User: How does a small helical binder grip a surface where tyrosines and other greasy side chains lie among lysines and glutamates? It has to cover the nonpolar patches without stranding charges. The target is the CRISPR system Cms protein Csm2 from Chlorobium.

Target: MSEQNGDKSAYEREKELRSKLTDTFVLDYTPETYQAMIDTVKEYSGILVSGKYAITTTQLRNIYTSVKKAKKPKELLPLQVRLAYLAGRNESNPRFKALADTLSLLIRKVKTETQLEHFTEFFTALIAYQKYHEKFSSKKH

Starting binder: NDEEEFEEEIEEILEDLKELEKLLKDLAKNNNKESREKVLKFFRKIYEKIDAVAKKVSSDKQVRKVPKALRKLLERLDAFDEIVEKNS

Co-folded model of the target and the binder:
């Protein structure tokens, strides 16, 4: 039985959306793909805050603050250690671990200042739409 | 023209952010259901406008400029959210 209400399980949909968040899709978006990237982040963030394995923005707040301050790609690399630590502390939440692993993979692929800007824009959208869903999504559906 | 349309939409969002700031000040003084509902209505309105602008990005010029503007607007909303959370 799926974990969530609806036609697809939240587990399967989370995995599907997360698999779209590749380095090309996130870091190298184009005029033709930017909307799809934002739509994916918006839907993924909605699943992240829903149901049994809900994540809050608080869990990633310190990581996000450091991302905003980074001026060079290499300044993101230490965040991988912090993400691994957070994943270990949240080992019972498979969504959080999967998100942390995805963020670490993207960080390793950020090579240029443009990609750093795109990663920061992605992370900002991820946090912002999580907060949107926390305000306007009812867990009592 | 498309660039003028984006500028007008960004200006509209900036005006809504100013109104949200006023509503947050009122909420801080008069923390009640009506004030909280007004704040939530304006958060929703602003998020929806930002989302609509993001969906219209379609040229090389827009894709270089508009996402940066939207990021800054989303960062301001994040800061307002932290103010709300601290006062809840």
């Amino acid at each position: 039985m799926s974990e969530q209400n609806g036609d697809k399980s939240a587990y399967e949909r989370e995995k599907e959306l997360r698999s779209k968040l590749t380095d090309t899709f996130v870091l190298d978006y184009t005029p033709e793909t930017y909307q799809a990237m934002i739509d994916t982040v918006k839907e993924y963030s909605g699943i992240l805050v829903s149901g049994k394995y809900a994540i809050t923005t608080t869990q990633l707040r310190n990581i996000y603050t450091s991302v905003k301050k980074a001026k060079k790609p290499k300044e993101l690399l230490p965040l991988q250690v912090r993400l691994a630590y957070l994943a270990g502390r949240n080992e019972s939440n498979p969504r959080f671990k999967a998100l942390a692993d995805t963020l670490s993979l993207l960080i390793r692929k950020v090579k240029t200042e443009t990609q750093l800007e795109h990663f920061t824009e992605f992370f900002t959208a991820l946090i912002a739409y999580q907060k949107y869903h926390e305000k306007f999504s009812s867990k009592k559906h | 023209n498309d660039e003028e349309e984006f500028e007008e939409e960004i200006e509209e969002i900036l005006e809504d952010l100013k109104e949200l700031e006023k509503l947050l000040k009122d909420l801080a003084k008069n923390n009640n259901k009506e004030s909280r509902e007004k704040v939530l209505k304006f958060f929703r309105k602003i998020y929806e406008k930002i989302d609509a602008v993001a969906k219209k990005v379609s040229s090389d010029k827009q894709v270089r400029k508009v996402p940066k503007a939207l990021r800054k607007l989303l960062e301001r909303l994040d800061a307002f959210d932290e103010i709300v959370e601290k006062n809840s």

Model: Mainly through its second and third helices, which face a mostly helical site. Every structure and binding verdict here comes from computation, not experiment. Each variant is compared with the template, the best design so far. Substituted positions are the binder's, and the residues they touch are the target's.

User: Y47 lies against A128 and Y132 and hydrogen-bonds to the A128 backbone, while L70 grazes Y34. Would Y47->F/L70->I hurt binding?

Model: No, it should help, and this variant becomes the template. F47 gives up the hydrogen bond but adds Y129, and I70 brushes Y34, I38, T124, A125 and A128. The binder shifts, and its D51 gains a hydrogen bond to Y129. A plain ring may suit this nonpolar patch, though neither substitution is tested alone.

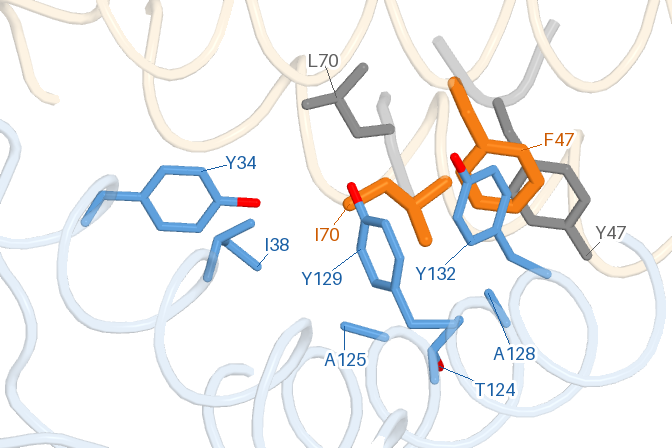
Y47->F/L70->I near Y34, A128, Y129 and Y132, with old side chains gray, new ones orange and target residues blue. The close-ups each come from a single predicted structure, whose polar contacts are dashed; the text follows the consensus of the predictions, so the two can differ.

User: L40 touches K135 and F136, and K55 touches Q35. Is L40->F/K55->R a stronger binder or a weaker one?

Model: A weaker one, by prediction. F40 keeps F136 but loses K135, while R55 stays on Q35. The rigid ring may fit less well than leucine, but arginine could share the blame.

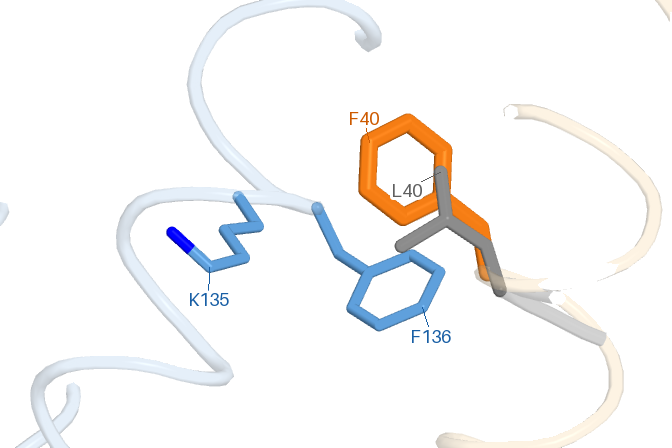
L40->F beside target K135 and F136.

User: A54 rests on Y34, and P67 on Y34 and E121. Does A54->V/P67->F leave binding unchanged?

Model: No, predicted binding goes up, making this the new template. V54 reaches Y34, Q35 and I38, and F67 lies across T120, E121 and T124. Both larger side chains probably bury more surface, and removing proline may steady the third helix. The credit belongs to the pair.

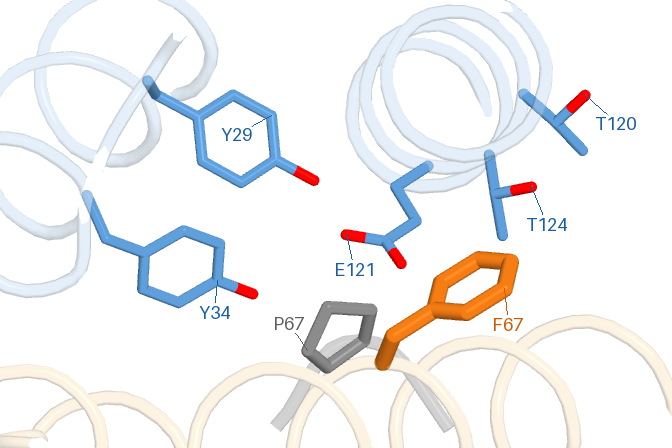
P67->F among target Y34, T120, E121 and T124.

User: V63 touches P31 and Y34, and E82 has no lasting contact. Tell me plainly whether V63->L/E82->D helps or harms.

Model: Neither, really, in the model. L63 trades P31 for Y29, and D82 stays unengaged. The binder's F67 gains Y29, Y34 and E117 but leaves T120, so the changes may cancel.

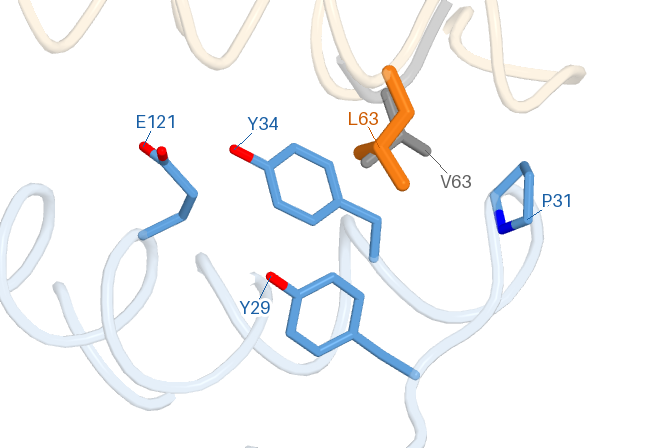
V63->L near target Y29, P31 and Y34.

User: K55 touches Q35, and D81 forms salt bridges with K131 and K135, close to the like-charged E134. Would K55->S/D81->Y hurt?

Model: Yes, it's predicted to hurt. S55 hardly reaches Q35. Y81 lies against both lysines and hydrogen-bonds to E134 and the K131 backbone, but the salt bridges vanish. Charge pairing probably suits these lysines better, although both unfavorable variants so far also replace the binder's K55.

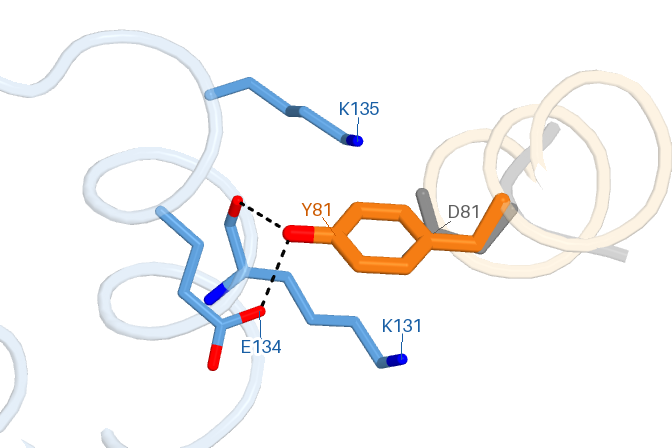
D81->Y beside target K131, E134 and K135.

User: D60 rests on P31, and R64 skims E117. Which describes D60->E/R64->K, stronger or weaker?

Model: Neither; it is expected to bind equivalently. Both keep their charges and their contacts, which likely explains it.

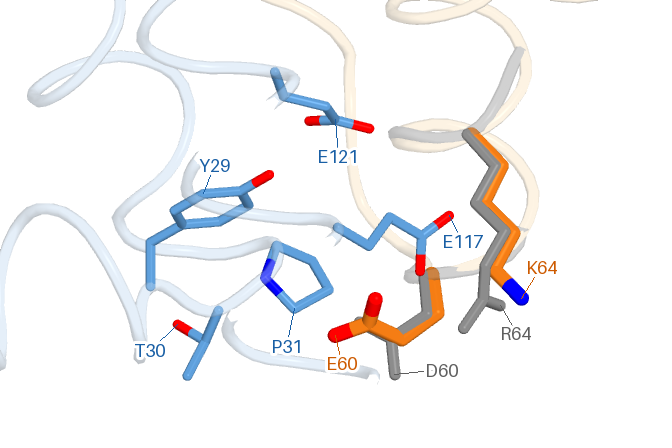
D60->E/R64->K near target P31 and E117.

User: V54 covers Y34, Q35 and I38, and L77 covers A128, K131 and K135. Does V54->S/L77->E leave binding unchanged?

Model: No, computed binding goes down. S54 retains only Y34. E77 keeps A128 and K131 and hydrogen-bonds to the Y132 backbone, but loses K135. Lysine's long stem is greasy, so it can welcome a leucine, and making both positions polar probably sacrifices useful nonpolar burial.

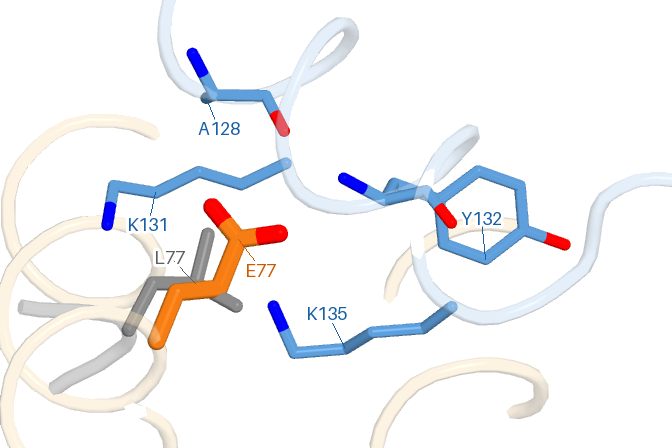
L77->E among target A128, K131, Y132 and K135.

User: I50 grazes Y129, and I70 now sits on T124. Does I50->M/I70->T help or harm?

Model: Neither, according to the prediction, so the template stays. M50 has no lasting contact, and T70 still meets T124. Threonine is branched like isoleucine, which may be enough here.

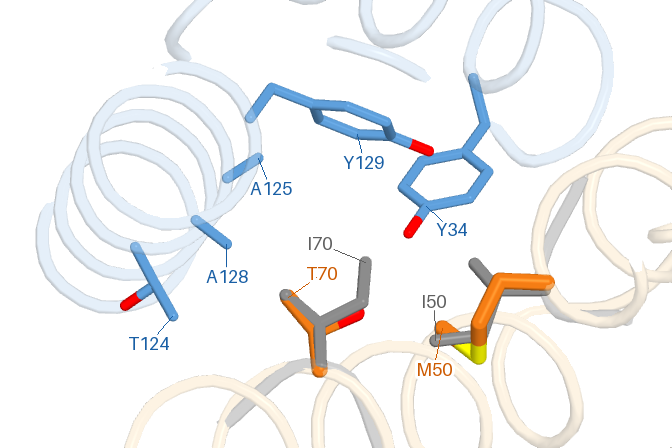
I50->M/I70->T near target T124 and Y129.

User: F43 and R44 both lean on F136. Would F43->I/R44->F hurt?

Model: No, likely no real effect. Both keep F136, and F44 adds Y132. This patch seems to accept different shapes, though a gain could be masking a loss.

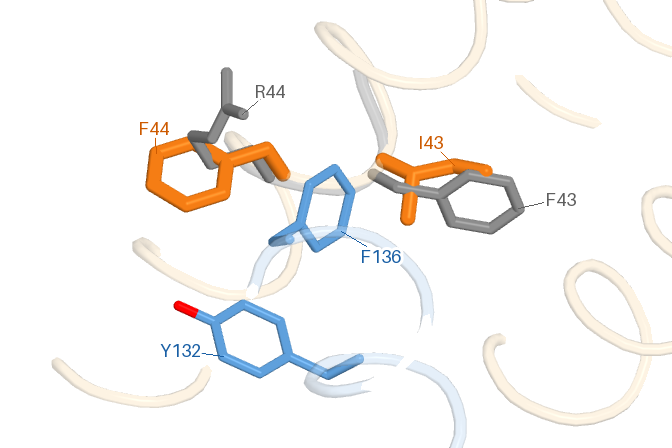
F43->I/R44->F beside target Y132 and F136.

User: D60 touches P31, and R71 skims Y64 and T124. Is D60->S/R71->K stronger or weaker?

Model: It is modelled as about equal. S60 only brushes P31, and K71 only brushes T124. Neither original residue forms a salt bridge with the target here, so there may be little to lose.

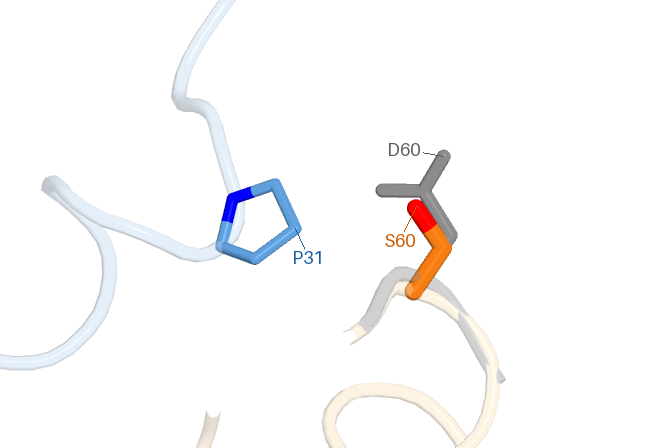
D60->S beside target P31.

User: L74 nestles among Y64, T124, I127, A128 and K131, and L77 covers A128, K131 and K135. Does L74->M/L77->Y leave binding unchanged?

Model: No, predicted binding falls. M74 keeps the same neighbors, but Y77 holds only K131. The binder's F67 and I70 also leave T124, and its F80 leaves K135. Tyrosine may be too bulky, loosening the helix, though it isn't tested alone.

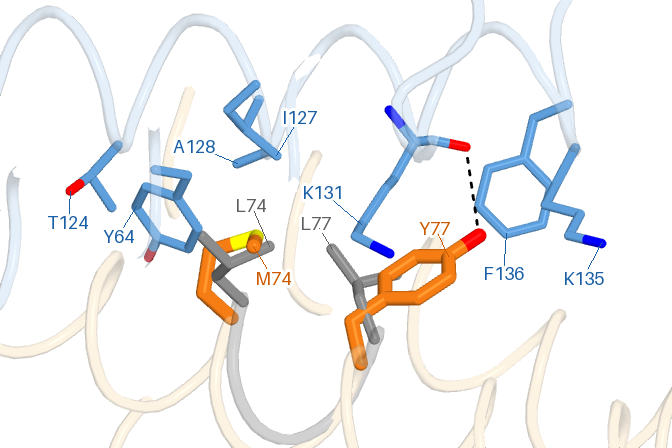
L74->M/L77->Y among target Y64, T124, A128, K131 and K135.

User: K18, on the first helix, makes no lasting contact, and R44 touches F136. Plainly, does K18->A/R44->K help or harm?

Model: Neither is predicted. A18 stays clear of the target, and K44 meets F136, presumably offering a similar long stem.

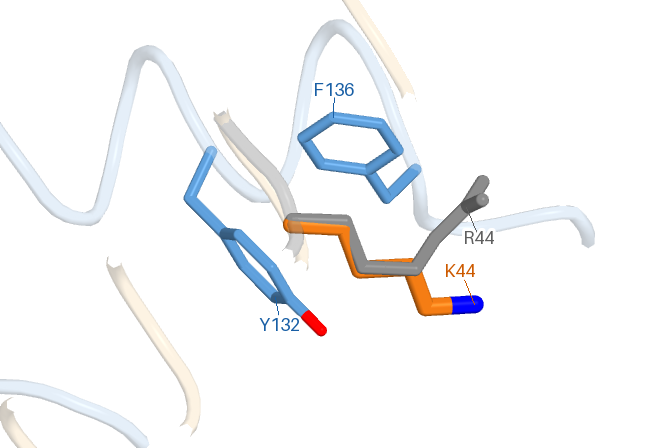
R44->K near target Y132 and F136.

User: With R44 on F136 and I50 grazing Y129, would R44->F/I50->L hurt?

Model: No, it should make little difference. F44 again adds Y132, and L50 still only grazes Y129. With either partner substitution, the extra aromatic contact brings no evident benefit.

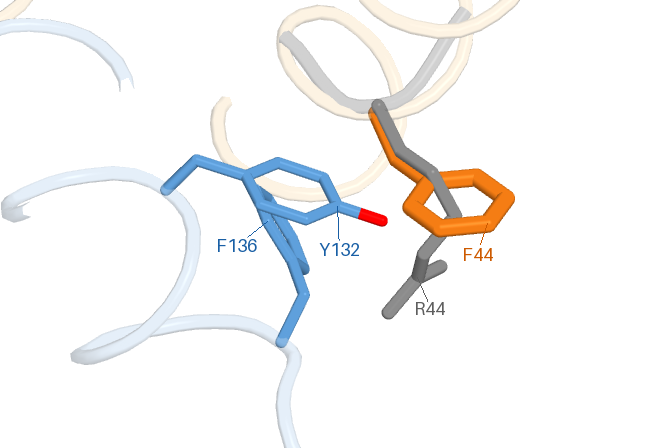
R44->F near target Y132 and F136.

User: L74 touches Y64, T124, I127, A128 and K131, and F80 touches K135. Is L74->T/F80->Y stronger or weaker?

Model: Neither; the prediction is about level. T74 keeps only Y64 and T124, and Y80 stays on K135. The binder's E85 takes over the salt bridge to R61 from its D78. The contacts don't explain why losing so much packing is tolerated.

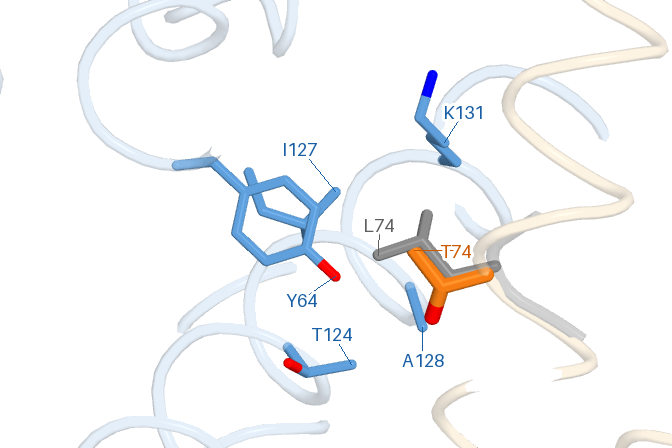
L74->T among target Y64, T124, I127, A128 and K131.

User: D60 touches P31, and V63 touches P31 and Y34. Does D60->W/V63->Y leave binding unchanged?

Model: Yes, essentially unchanged in the model. W60 spreads over T30, P31 and H118, and Y63 lies against Y29 and Y34, hydrogen-bonding to Y29. The binder's I70 loses T124. This edge may be too exposed for extra bulk to pay.

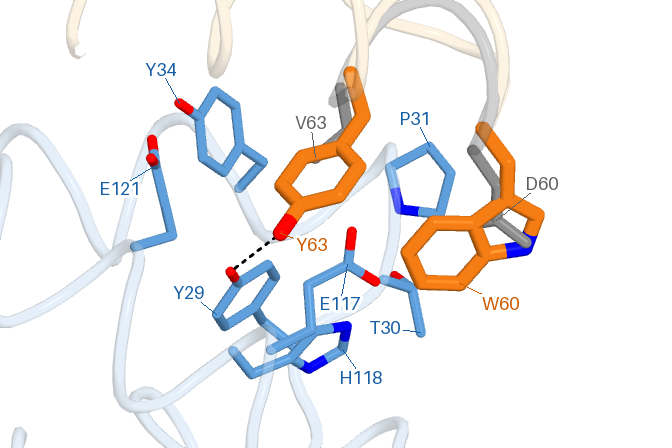
D60->W/V63->Y near target Y29, T30, P31, Y34 and H118.

User: F47 lies against A128, Y129 and Y132, while D51 forms a salt bridge with K42 and a hydrogen bond with Y129. Does F47->W/D51->I help or harm?

Model: It harms, and the predicted loss is large. W47 keeps the same neighbors, but I51 merely rests on Y129, with both polar links gone. Leaving the target's lysine and tyrosine hydroxyl without their partner is a plausible cause, and tryptophan's bulk may contribute.

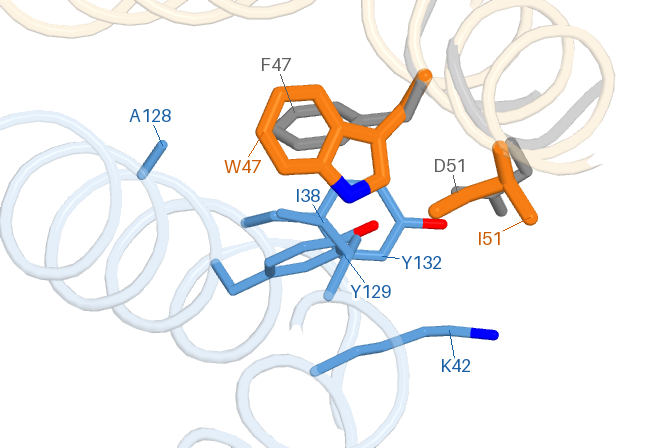
F47->W/D51->I among target K42, A128, Y129 and Y132.

User: S59, in a loop, skims P31, and V63 touches P31 and Y34. Would S59->T/V63->L hurt?

Model: No real effect is expected. T59 still skims P31, and L63 again swaps P31 for Y29, with the binder's F67 rearranging as before. It looks like another even trade.

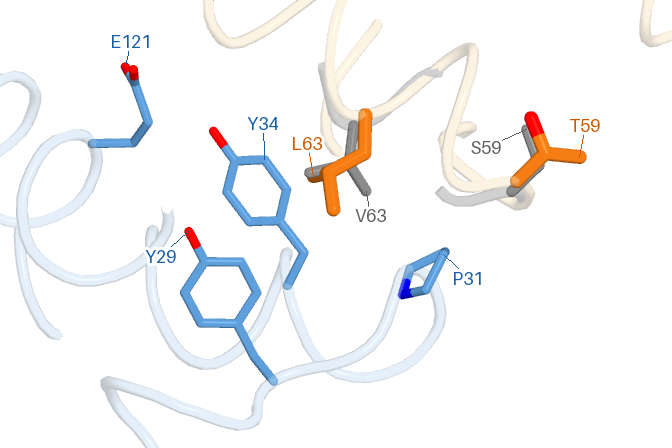
S59->T/V63->L near target Y29, P31 and Y34.

User: N1 has no lasting contact, and R44 touches F136. Is N1->S/R44->K stronger or weaker?

Model: Neither; predicted binding is equivalent. S1 stays unengaged and K44 keeps F136, so the interface hardly changes.

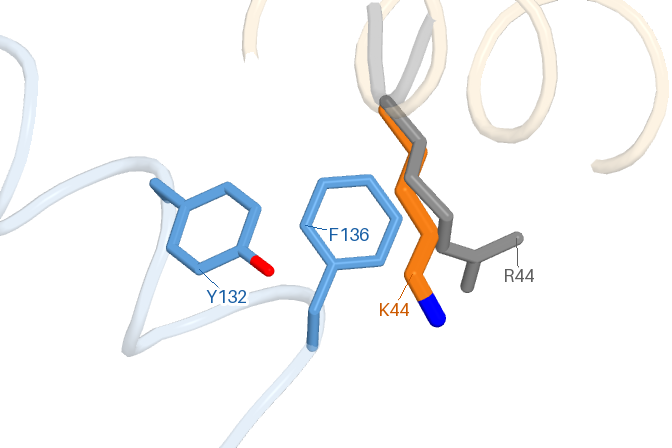
R44->K beside target Y132 and F136.

User: Which design comes out best overall?

Model: The template carrying Y47->F/A54->V/P67->F/L70->I. It is predicted to bind far better than the starting design, with a confidently modelled interface.

Final binder: NDEEEFEEEIEEILEDLKELEKLLKDLAKNNNKESREKVLKFFRKIFEKIDAVVKKVSSDKQVRKVFKAIRKLLERLDAFDEIVEKNS

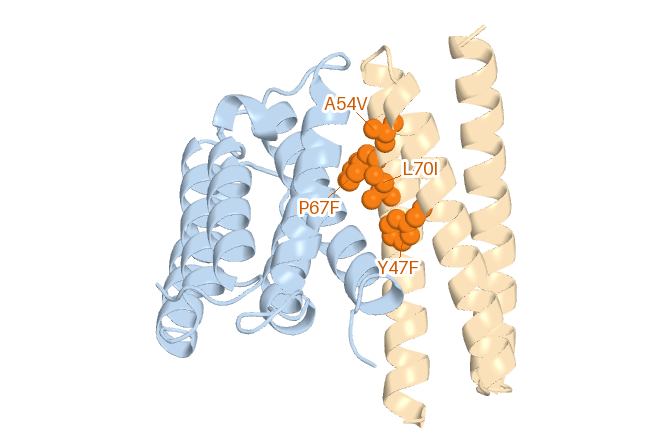
The final complex, with the target pale blue, the binder pale orange and side chains that differ from the start as orange spheres.

User: What does this target want from a binder?

Model: The predictions favor nonpolar packing flanked by paired charges, though substitutions come in pairs, so individual roles are inferred. For packing, they favor binder F47 against target A128, Y129 and Y132, V54 against Y34, Q35 and I38, F67 across T120, E121 and T124, and L77 against A128, K131 and K135. For charge, they favor aspartate at binder position 51, meeting target K42 and Y129, and at 81, between K131 and K135. Binder L40 and K55 are also worth keeping.

Binder positions 43, 44, 50, 60, 63, 70 and even 74 tolerate the alternatives seen here, and extra bulk at 44, 60 or 63 brings no predicted gain. The predictions argue against making 54 and 77 polar, putting a large ring at 40 or 77, or replacing either aspartate with an uncharged side chain, above all at 51 alongside a bulkier 47.